A phenylalanine sits on a loop of the target, a DUF4359 domain-containing protein from Geobacteraceae. Beside it, a helical glutamate adds a negative charge to a largely hydrophobic site. The binder is a nanobody, numbered sequentially along its chain. Nothing here was made or assayed: all structures and binding effects are computed.

Target sequence: MKRYRTPLILLAALALLAVTNPSFDRHKEKIAKQAREESGIISAAVGALRNELGFLRYRNYLICSVTVAKVGQPHLVSIGALGMVMVVSAD

Starting nanobody: DVQLQASGGGSVQAGGSLRLSCVASQNISSFITLGWYRQVPGSQRERVALIFAKQTFYAGSVEGRFTISRDNAKNSIYLQMNNLKPEDSAVYYCRAGLAESYWGQGTQVTVSS

Structure prediction before any mutation:
């Protein structure tokens, strides 16, 4: 029984990473908010902008997640981990 | 209510170029998405090129050959199609979106070998 402290700590850490992994909805919200700020379309609700994200696909890697643009070849759009979403610039 | 008028289609030989135009009845700077789609009879409509905010995306089959652009002063969206192939033959539709989607009527592109 005393041999299990290290494996239990590792399992708890993995569980924390998994539960803080952002959902598709959180990725879409961050992308829409950033697109509104960059485009200058201030009058549109973030919800309306989210409706224009049908080209995105969500990939869940358990401890992290990404969204990719599905217009031909997949293009990375956002990365999520630890409760945070980062939108990748396509410059 | 927004109307989109697509034009510039036609027949060309393989390797040729065409420039599609789409004129909107309202200011296109109001839209978060602007795009071109194409459809061959019996198939689903597919995305060819997309502007989302400041970013552009292309189907893999047209990347490097097609260029989407916009001219806000003319309320126009363009698709420059270079090095055309017979498989590019389709009806091309423009789209503008924010809360609602607006579609052009389509323009036929035919590429002969």
């Amino acid at each position: 029984m005393k041999r299990y402290r290290t494996p239990l700590i590792l399992l708890a850490a993995l569980a924390l990473l998994a539960v803080t992994n952002p959902s598709f909805d959180r990725h879409k919200e961050k992308i829409a908010k950033q697109a509104r700020e960059e485009s200058g379309i201030i009058s549109a609700a973030v919800g309306a902008l989210r409706n224009e994200l049908g080209f995105l696909r969500y990939r869940n890697y358990l401890i992290c997640s990404v969204t990719v643009a599905k217009v031909g070849q997949p293009h990375l759009v956002s990365i999520g981990a630890l409760g945070m979403v980062m939108v990748v610039s396509a410059d | 209510d927004v109307q989109l008028q697509a034009s510039g289609g036609g027949s060309v030989q393989a390797g040729g170029s065409l420039r599609l135009s789409c004129v909107a009845s309202q200011n296109i700077s109001s839209f978060i998405t602007l795009g071109w789609y194409r459809q061959v009879p019996g198939s689903q409509r597919e995305r060819v090129a997309l502007i989302f905010a400041k970013q552009t995306f292309y189907a893999g089959s047209v990347e490097g050959r097609f260029t989407i652009s916009r001219d806000n002063a003319k309320n126009s969206i363009y698709l420059q199609m270079n090095n055309l192939k017979p498989e590019d033959s389709a009806v091309y539709y423009c789209r503008a979106g924010l809360a609602e989607s607006y579609w052009g009527q389509g323009t036929q592109v035919t590429v002969s070998s």

Initially, binder R47, L50, F52 and F57 surround target F55, while binder R95 forms a salt bridge with target E52. Each variant is compared with the parent sequence, the best design so far.

## Variant 1

Binder I32 in CDR1 touches target A35, I41, L49 and E52. In CDR2, A53 meets target A35, and Q55 grazes target V88 and S89. What do I32V, A53L and Q55R do together?

Result: They are predicted to be helpful and are kept. Binder R55 hydrogen-bonds to the backbone of target L76 and V88 and touches A90. Binder L53 stays on target A35, and V32 gains a backbone hydrogen bond to target E52. Arginine's reach may outweigh the loss of R95's salt bridge, though no mutation is isolated.

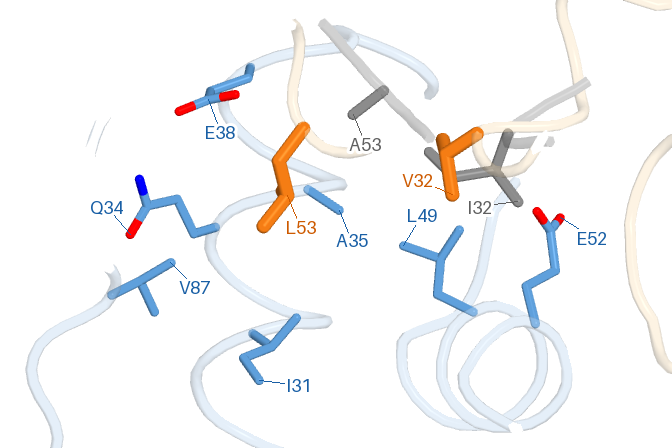
I32V and A53L near target A35, L49 and E52, with old side chains gray, new ones orange and target residues blue. The close-ups each come from a single predicted structure, whose polar contacts are dashed; the discussion ignores those that don't recur across predictions.

## Variant 2

Binder G97 in CDR3 only brushes target E52. How does G97A fare?

Result: The variant is predicted to bind more tightly and becomes the parent sequence. Alanine adds little contact itself, but R95's salt bridge returns and binder L53 reaches target Q34, while T33 loses its hydrogen bond to target E52. A less flexible loop may be responsible.

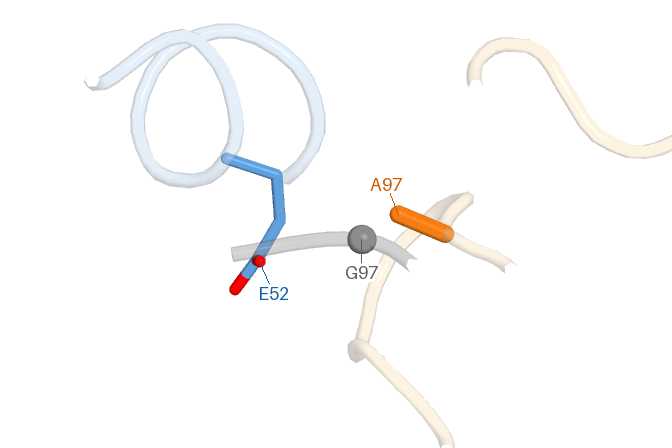
G97A beside target E52.

## Variant 3

Binder S101 in CDR3 also skims target E52. What follows from S101T?

Result: This mutation is predicted to be harmful. Threonine gains a hydrogen bond to target E52, so the contacts do not explain the setback.

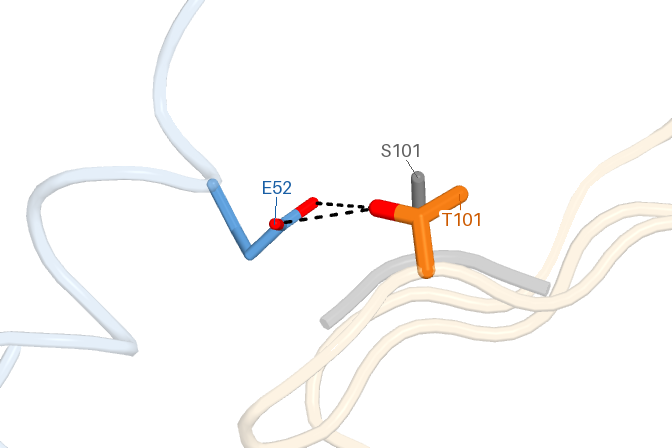
S101T beside target E52.

## Variant 4

Binder L98 in CDR3 rests against target I41. What does L98S do?

Result: The swap is predicted to be harmless, but with no gain the parent sequence stays. Serine hardly reaches the target, suggesting that leucine's contact contributes little.

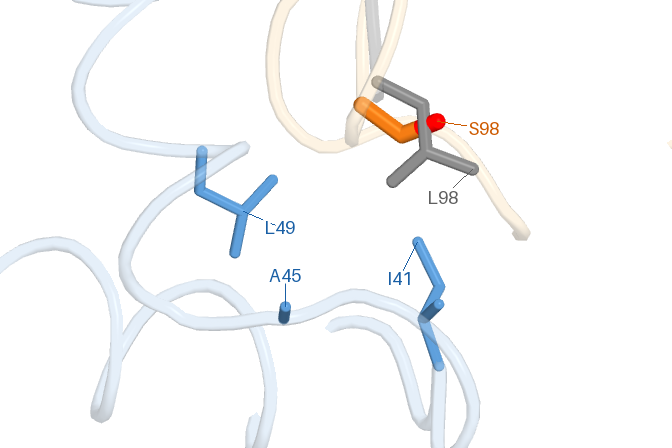
L98S near target I41, A45 and L49.

## Variant 5

Binder T33 in CDR1 touches target F55, F57 in CDR2 covers target A69, V71 and H75, and L98 meets target I41. What about T33V, F57L and L98S?

Result: Tighter binding is predicted, and all three carry forward. Binder V33 and L57 both contact target F55, and Y58 gains a backbone-to-backbone hydrogen bond with target G72. Since L98S alone is neutral, better nonpolar packing around the target's ring is the likelier cause.

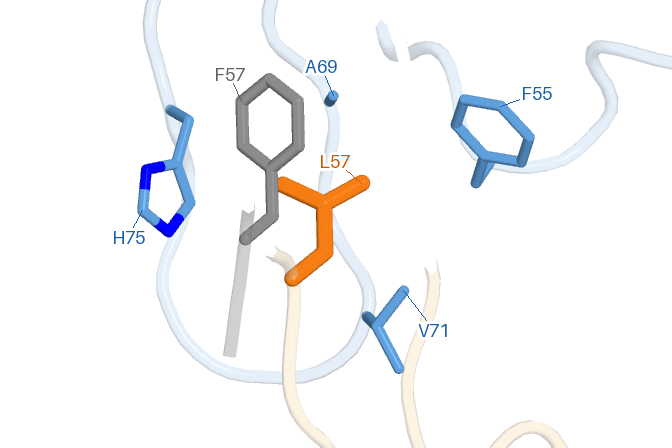
F57L among target F55, A69, V71 and H75.

## Variant 6

In CDR2, binder T56 grazes target H75, L57 lies against target F55, A69, V71 and H75, and Y58 bonds to target G72. How do T56N, L57R and Y58E fare?

Result: The variant is predicted to bind far more weakly. Binder R57 keeps only target H75, N56 finds no steady partner, and the bond to target G72 disappears. Charged side chains probably suit this nonpolar patch poorly.

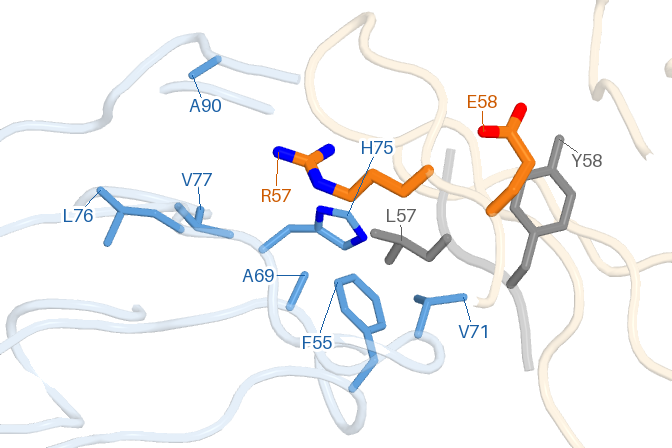
L57R and Y58E near target F55, A69, V71 and H75.

## Variant 7

Binder L53 leans on helical target residues Q34 and A35. What happens with its isomer, in L53I?

Result: Weaker binding is predicted. Isoleucine keeps target A35 but loses Q34, perhaps because it branches closer to the backbone.

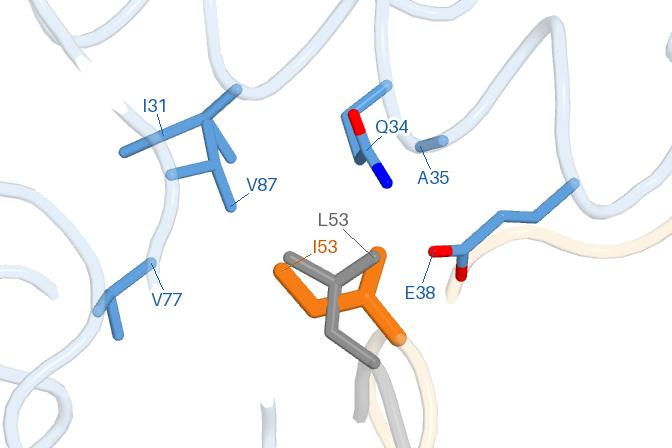
L53I beside target Q34 and A35.

## Variant 8

Binder R55 bonds to the backbone of target L76 and V88 and touches V77 and A90. Binder T56 skims target H75, and A99 in CDR3 skims target A45, A48 and L49. What do R55M, T56K and A99G bring?

Result: The combination is predicted to be harmful. Methionine retains only target A90, while the other two remain peripheral. Its inability to donate side-chain hydrogen bonds is a plausible cause.

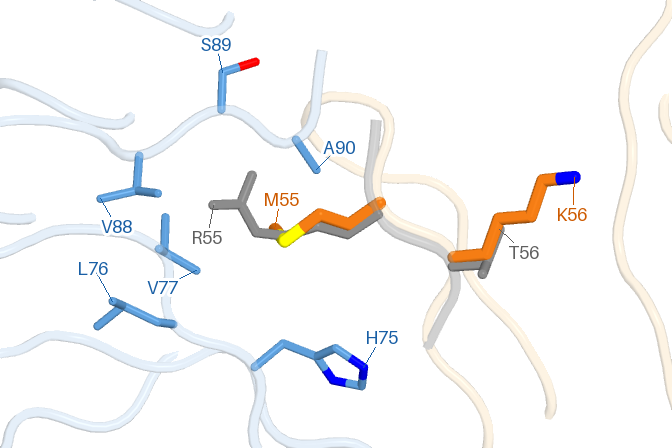
R55M and T56K near target H75, L76, V88 and A90.

## Variant 9

Binder L53 contacts target Q34 and A35, with T56 just reaching target H75. What if L53I is paired with T56V?

Result: The pair is predicted to bind more weakly. Target Q34 is again lost and valine adds no firm contact, so L53I may account for the outcome.

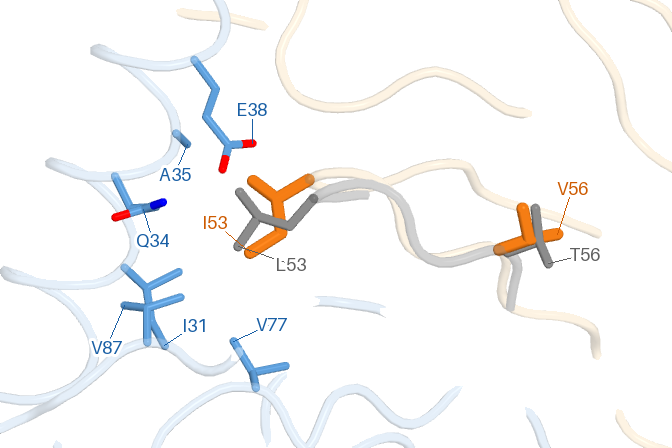
L53I and T56V, with target Q34, A35 and E38.

## Variant 10

Binder V32 sits against target A35 and L49, while R55 bonds to target L76 and V88. How do V32L and R55M compare?

Result: They are predicted to be harmful. Leucine trades target A35 for I41, methionine touches only target V77, and binder L53 leaves target Q34. The missing arginine bonds are again a suspect.

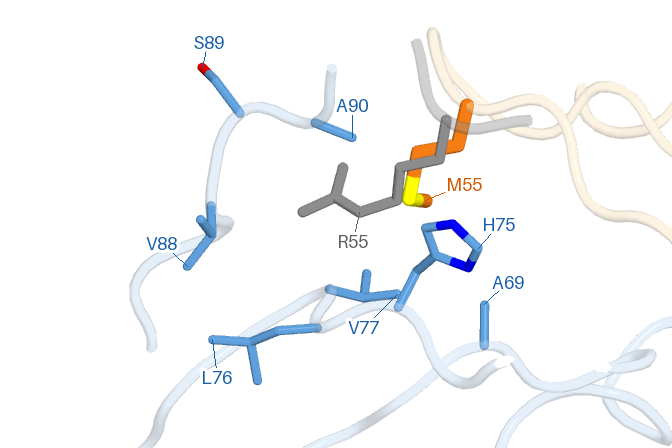
R55M near target L76, V77, V88 and A90.

## Variant 11

In CDR2, binder L50 touches target F55 and V71, and K54 grazes target E38 and A90. Binder A97 meets target E52. What comes of L50I, K54R and A97S?

Result: The set is predicted to be harmless, though no better, and is not kept. Isoleucine preserves leucine's contacts, R54 forms a salt bridge with target E38, and S97 hydrogen-bonds to target E52. Such bonds may barely repay the water they displace, and binder L57 also loses target F55.

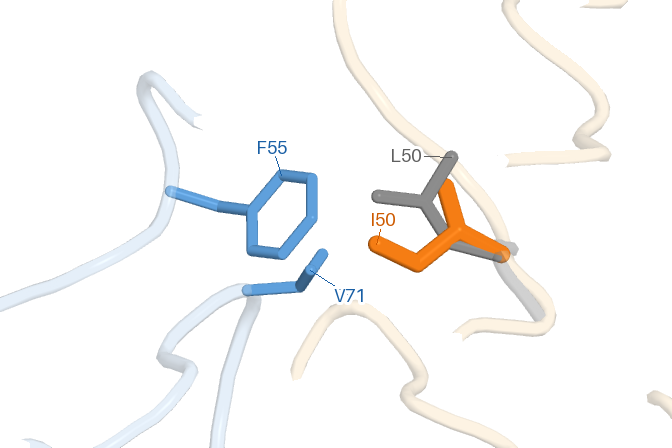
L50I beside target F55 and V71.

## Variant 12

Binder S29 in CDR1 brushes target S39, R55 bonds to target L76 and V88, and S98 skims target I41, L49 and E52. What do S29R, R55F and S98T do?

Result: Binding is predicted to weaken. The new phenylalanine lies against target H75, V77 and A90, T98 touches target I41, and R29 stays marginal. Added packing apparently cannot replace the hydrogen bonds.

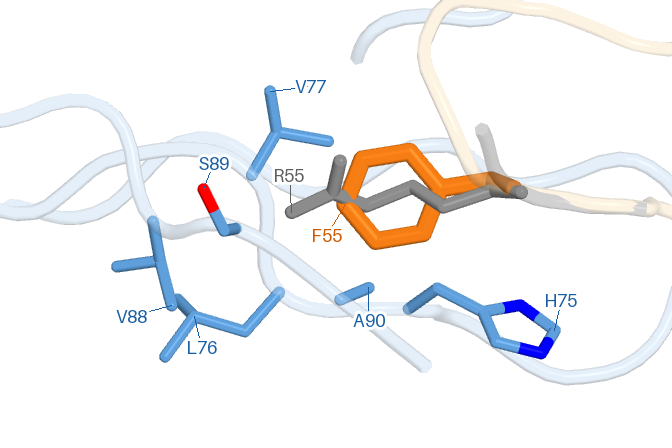
R55F near target H75, V77 and A90.

## Variant 13

Binder V32 contacts target A35 and L49, L57 covers target F55, A69, V71 and H75, and A97 meets target E52. What about enlarging them with V32L, L57F and A97L?

Result: The trio is predicted to be harmful. Binder L97 gains target L53, but L32 loses target A35, binder F57 loses target F55, and the bonds to target G72 and V88 vanish. Extra bulk may push CDR2 out of place.

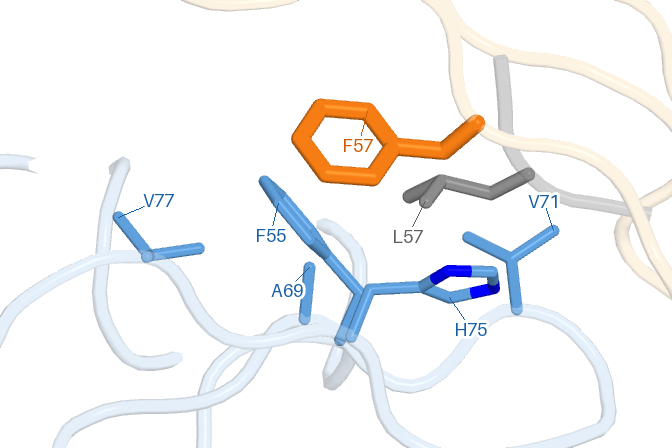
L57F among target F55, A69, V71 and H75.

## Variant 14

Binder S29 grazes target S39, R55 bonds to target L76 and V88, and A97 touches target E52. How do S29T, R55Y and A97R fare?

Result: Much weaker binding is predicted. Threonine stays peripheral, and tyrosine keeps the bond to target V88 but not L76. Binder R97 bonds to the backbone of target E52 while R95 loses its salt bridge, suggesting that the arginines crowd each other.

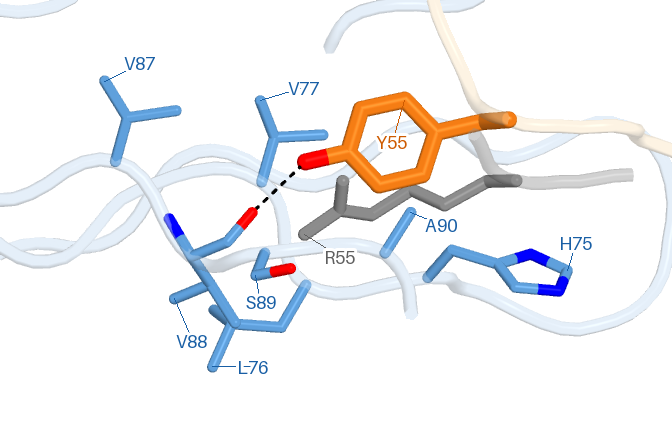
R55Y near target L76, V77, V88 and A90.

## Variant 15

Binder R95 in CDR3 pairs with target E52. What is the effect of R95E?

Result: The reversal is predicted to be harmful. Two negative charges now face each other, and a new hydrogen bond from binder S101 to target E52 seems not to compensate.

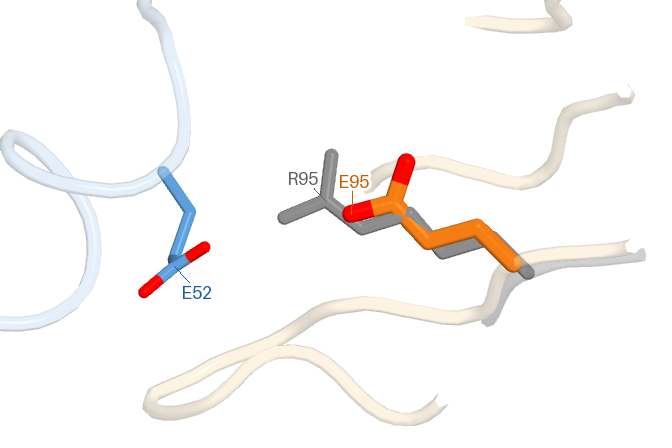
R95E beside target E52.

## Variant 16

Binder F52 in CDR2 contacts target I31, L53 and F55. Binder L57 covers the patch around target V71, and Y58 bonds to target G72. What follows from F52L, L57D and Y58F?

Result: The variant is predicted to bind far more weakly, and its placement is too uncertain to read contacts. Shrinking a central ring and putting a charge against nonpolar residues could both contribute.

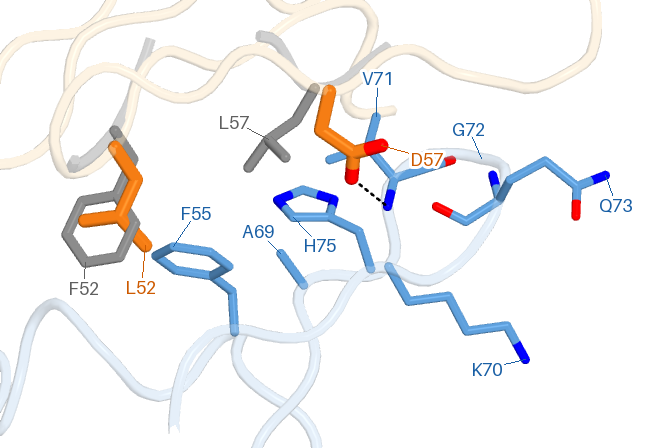
L57D and F52L, with target F55, A69, V71 and H75.

## Variant 17

Binder R55 bonds to target L76 and V88, T56 skims target H75, and Y58 bonds to target G72. What do R55K, T56L and Y58P do?

Result: Together they are predicted to be very harmful. Lysine holds only target L76, and leucine has no lasting contact. Proline lacks a backbone NH and restricts the chain, which may explain the lost bond to target G72.

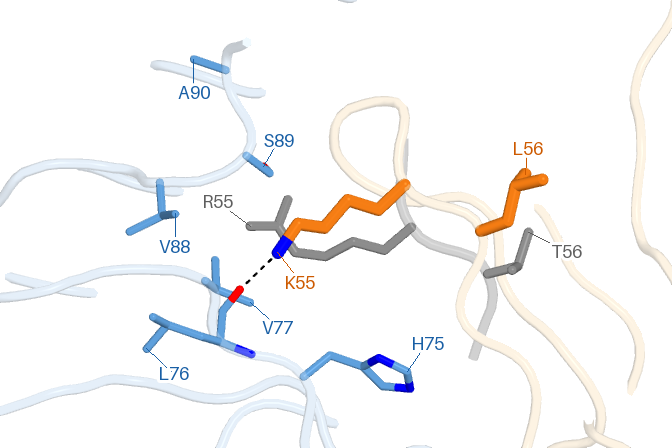
R55K and T56L near target H75, L76 and V88.

## Variant 18

Binder Y58 bonds to target G72, neighboring A59 brushes target V71 and G72, and S98 skims target I41. What about Y58F, A59S and S98R?

Result: Predicted binding is about the same, so the parent sequence stays. Phenylalanine preserves the backbone bond, suggesting that tyrosine's hydroxyl is dispensable. Serine remains marginal, and R98 touches target I41 without evident benefit.

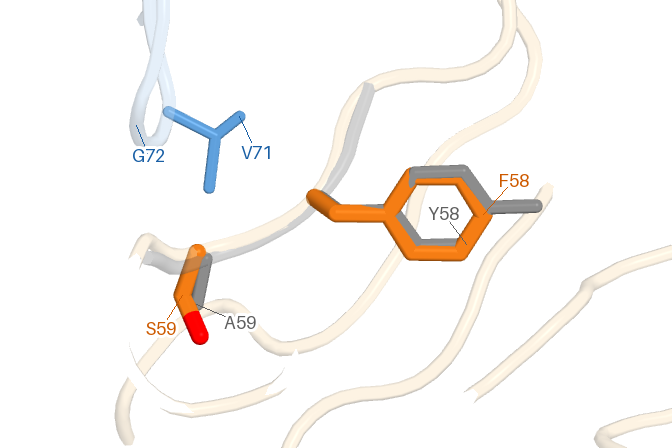
Y58F and A59S beside target V71 and G72.

## Variant 19

In CDR3, binder A99 grazes target A45, A48 and L49, and S101 grazes target E52. How do A99G and S101V fare?

Result: This variant is predicted to bind more tightly, and both mutations are kept. Neither new residue makes firm contact, so the contacts leave the gain unexplained.

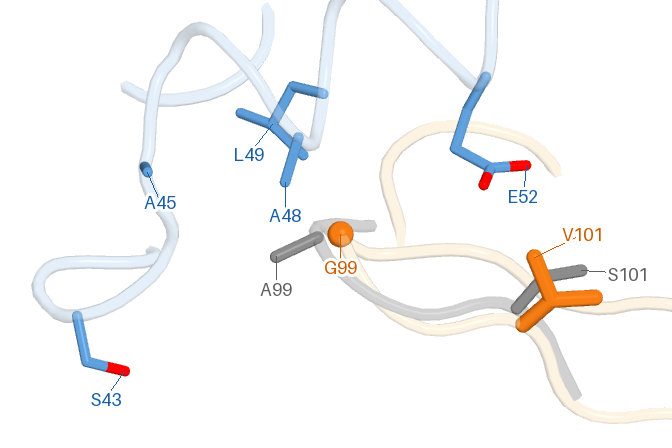
A99G and S101V near target A48, L49 and E52.

## What this target wants

Variant 19 is the best overall, predicted to bind far more tightly than the start, with a confidently modelled interface. It carries I32V, T33V, A53L, Q55R, F57L, G97A, L98S, A99G and S101V.

Final nanobody: DVQLQASGGGSVQAGGSLRLSCVASQNISSFVVLGWYRQVPGSQRERVALIFLKRTLYAGSVEGRFTISRDNAKNSIYLQMNNLKPEDSAVYYCRAASGEVYWGQGTQVTVSS

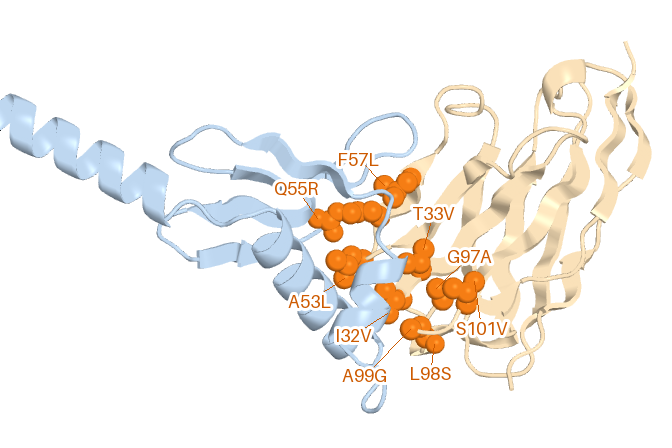
The final complex, with the target pale blue, the binder pale orange and side chains that differ from the start as orange spheres.

The predictions favor a mostly nonpolar collar around target F55, formed by binder V33, L50, F52 and L57 together with framework R47. Binder V32 and L53 suit the helix carrying target A35, with leucine preferred over isoleucine at 53.

They also favor specific polar anchors: binder R95 opposite target E52, binder R55 reaching the backbone of target L76 and V88, and the backbone of binder 58, as tyrosine or phenylalanine, meeting target G72. Every replacement of R55 fares worse, although always alongside other mutations. Binder 97 suits a small side chain, while 98 is tolerant.

The predictions argue against a negative charge at binder 95 and, from combined mutations, against charge at 57, proline at 58 and extra bulk at 32 or 97. An added hydrogen bond or salt bridge does not by itself ensure tighter predicted binding.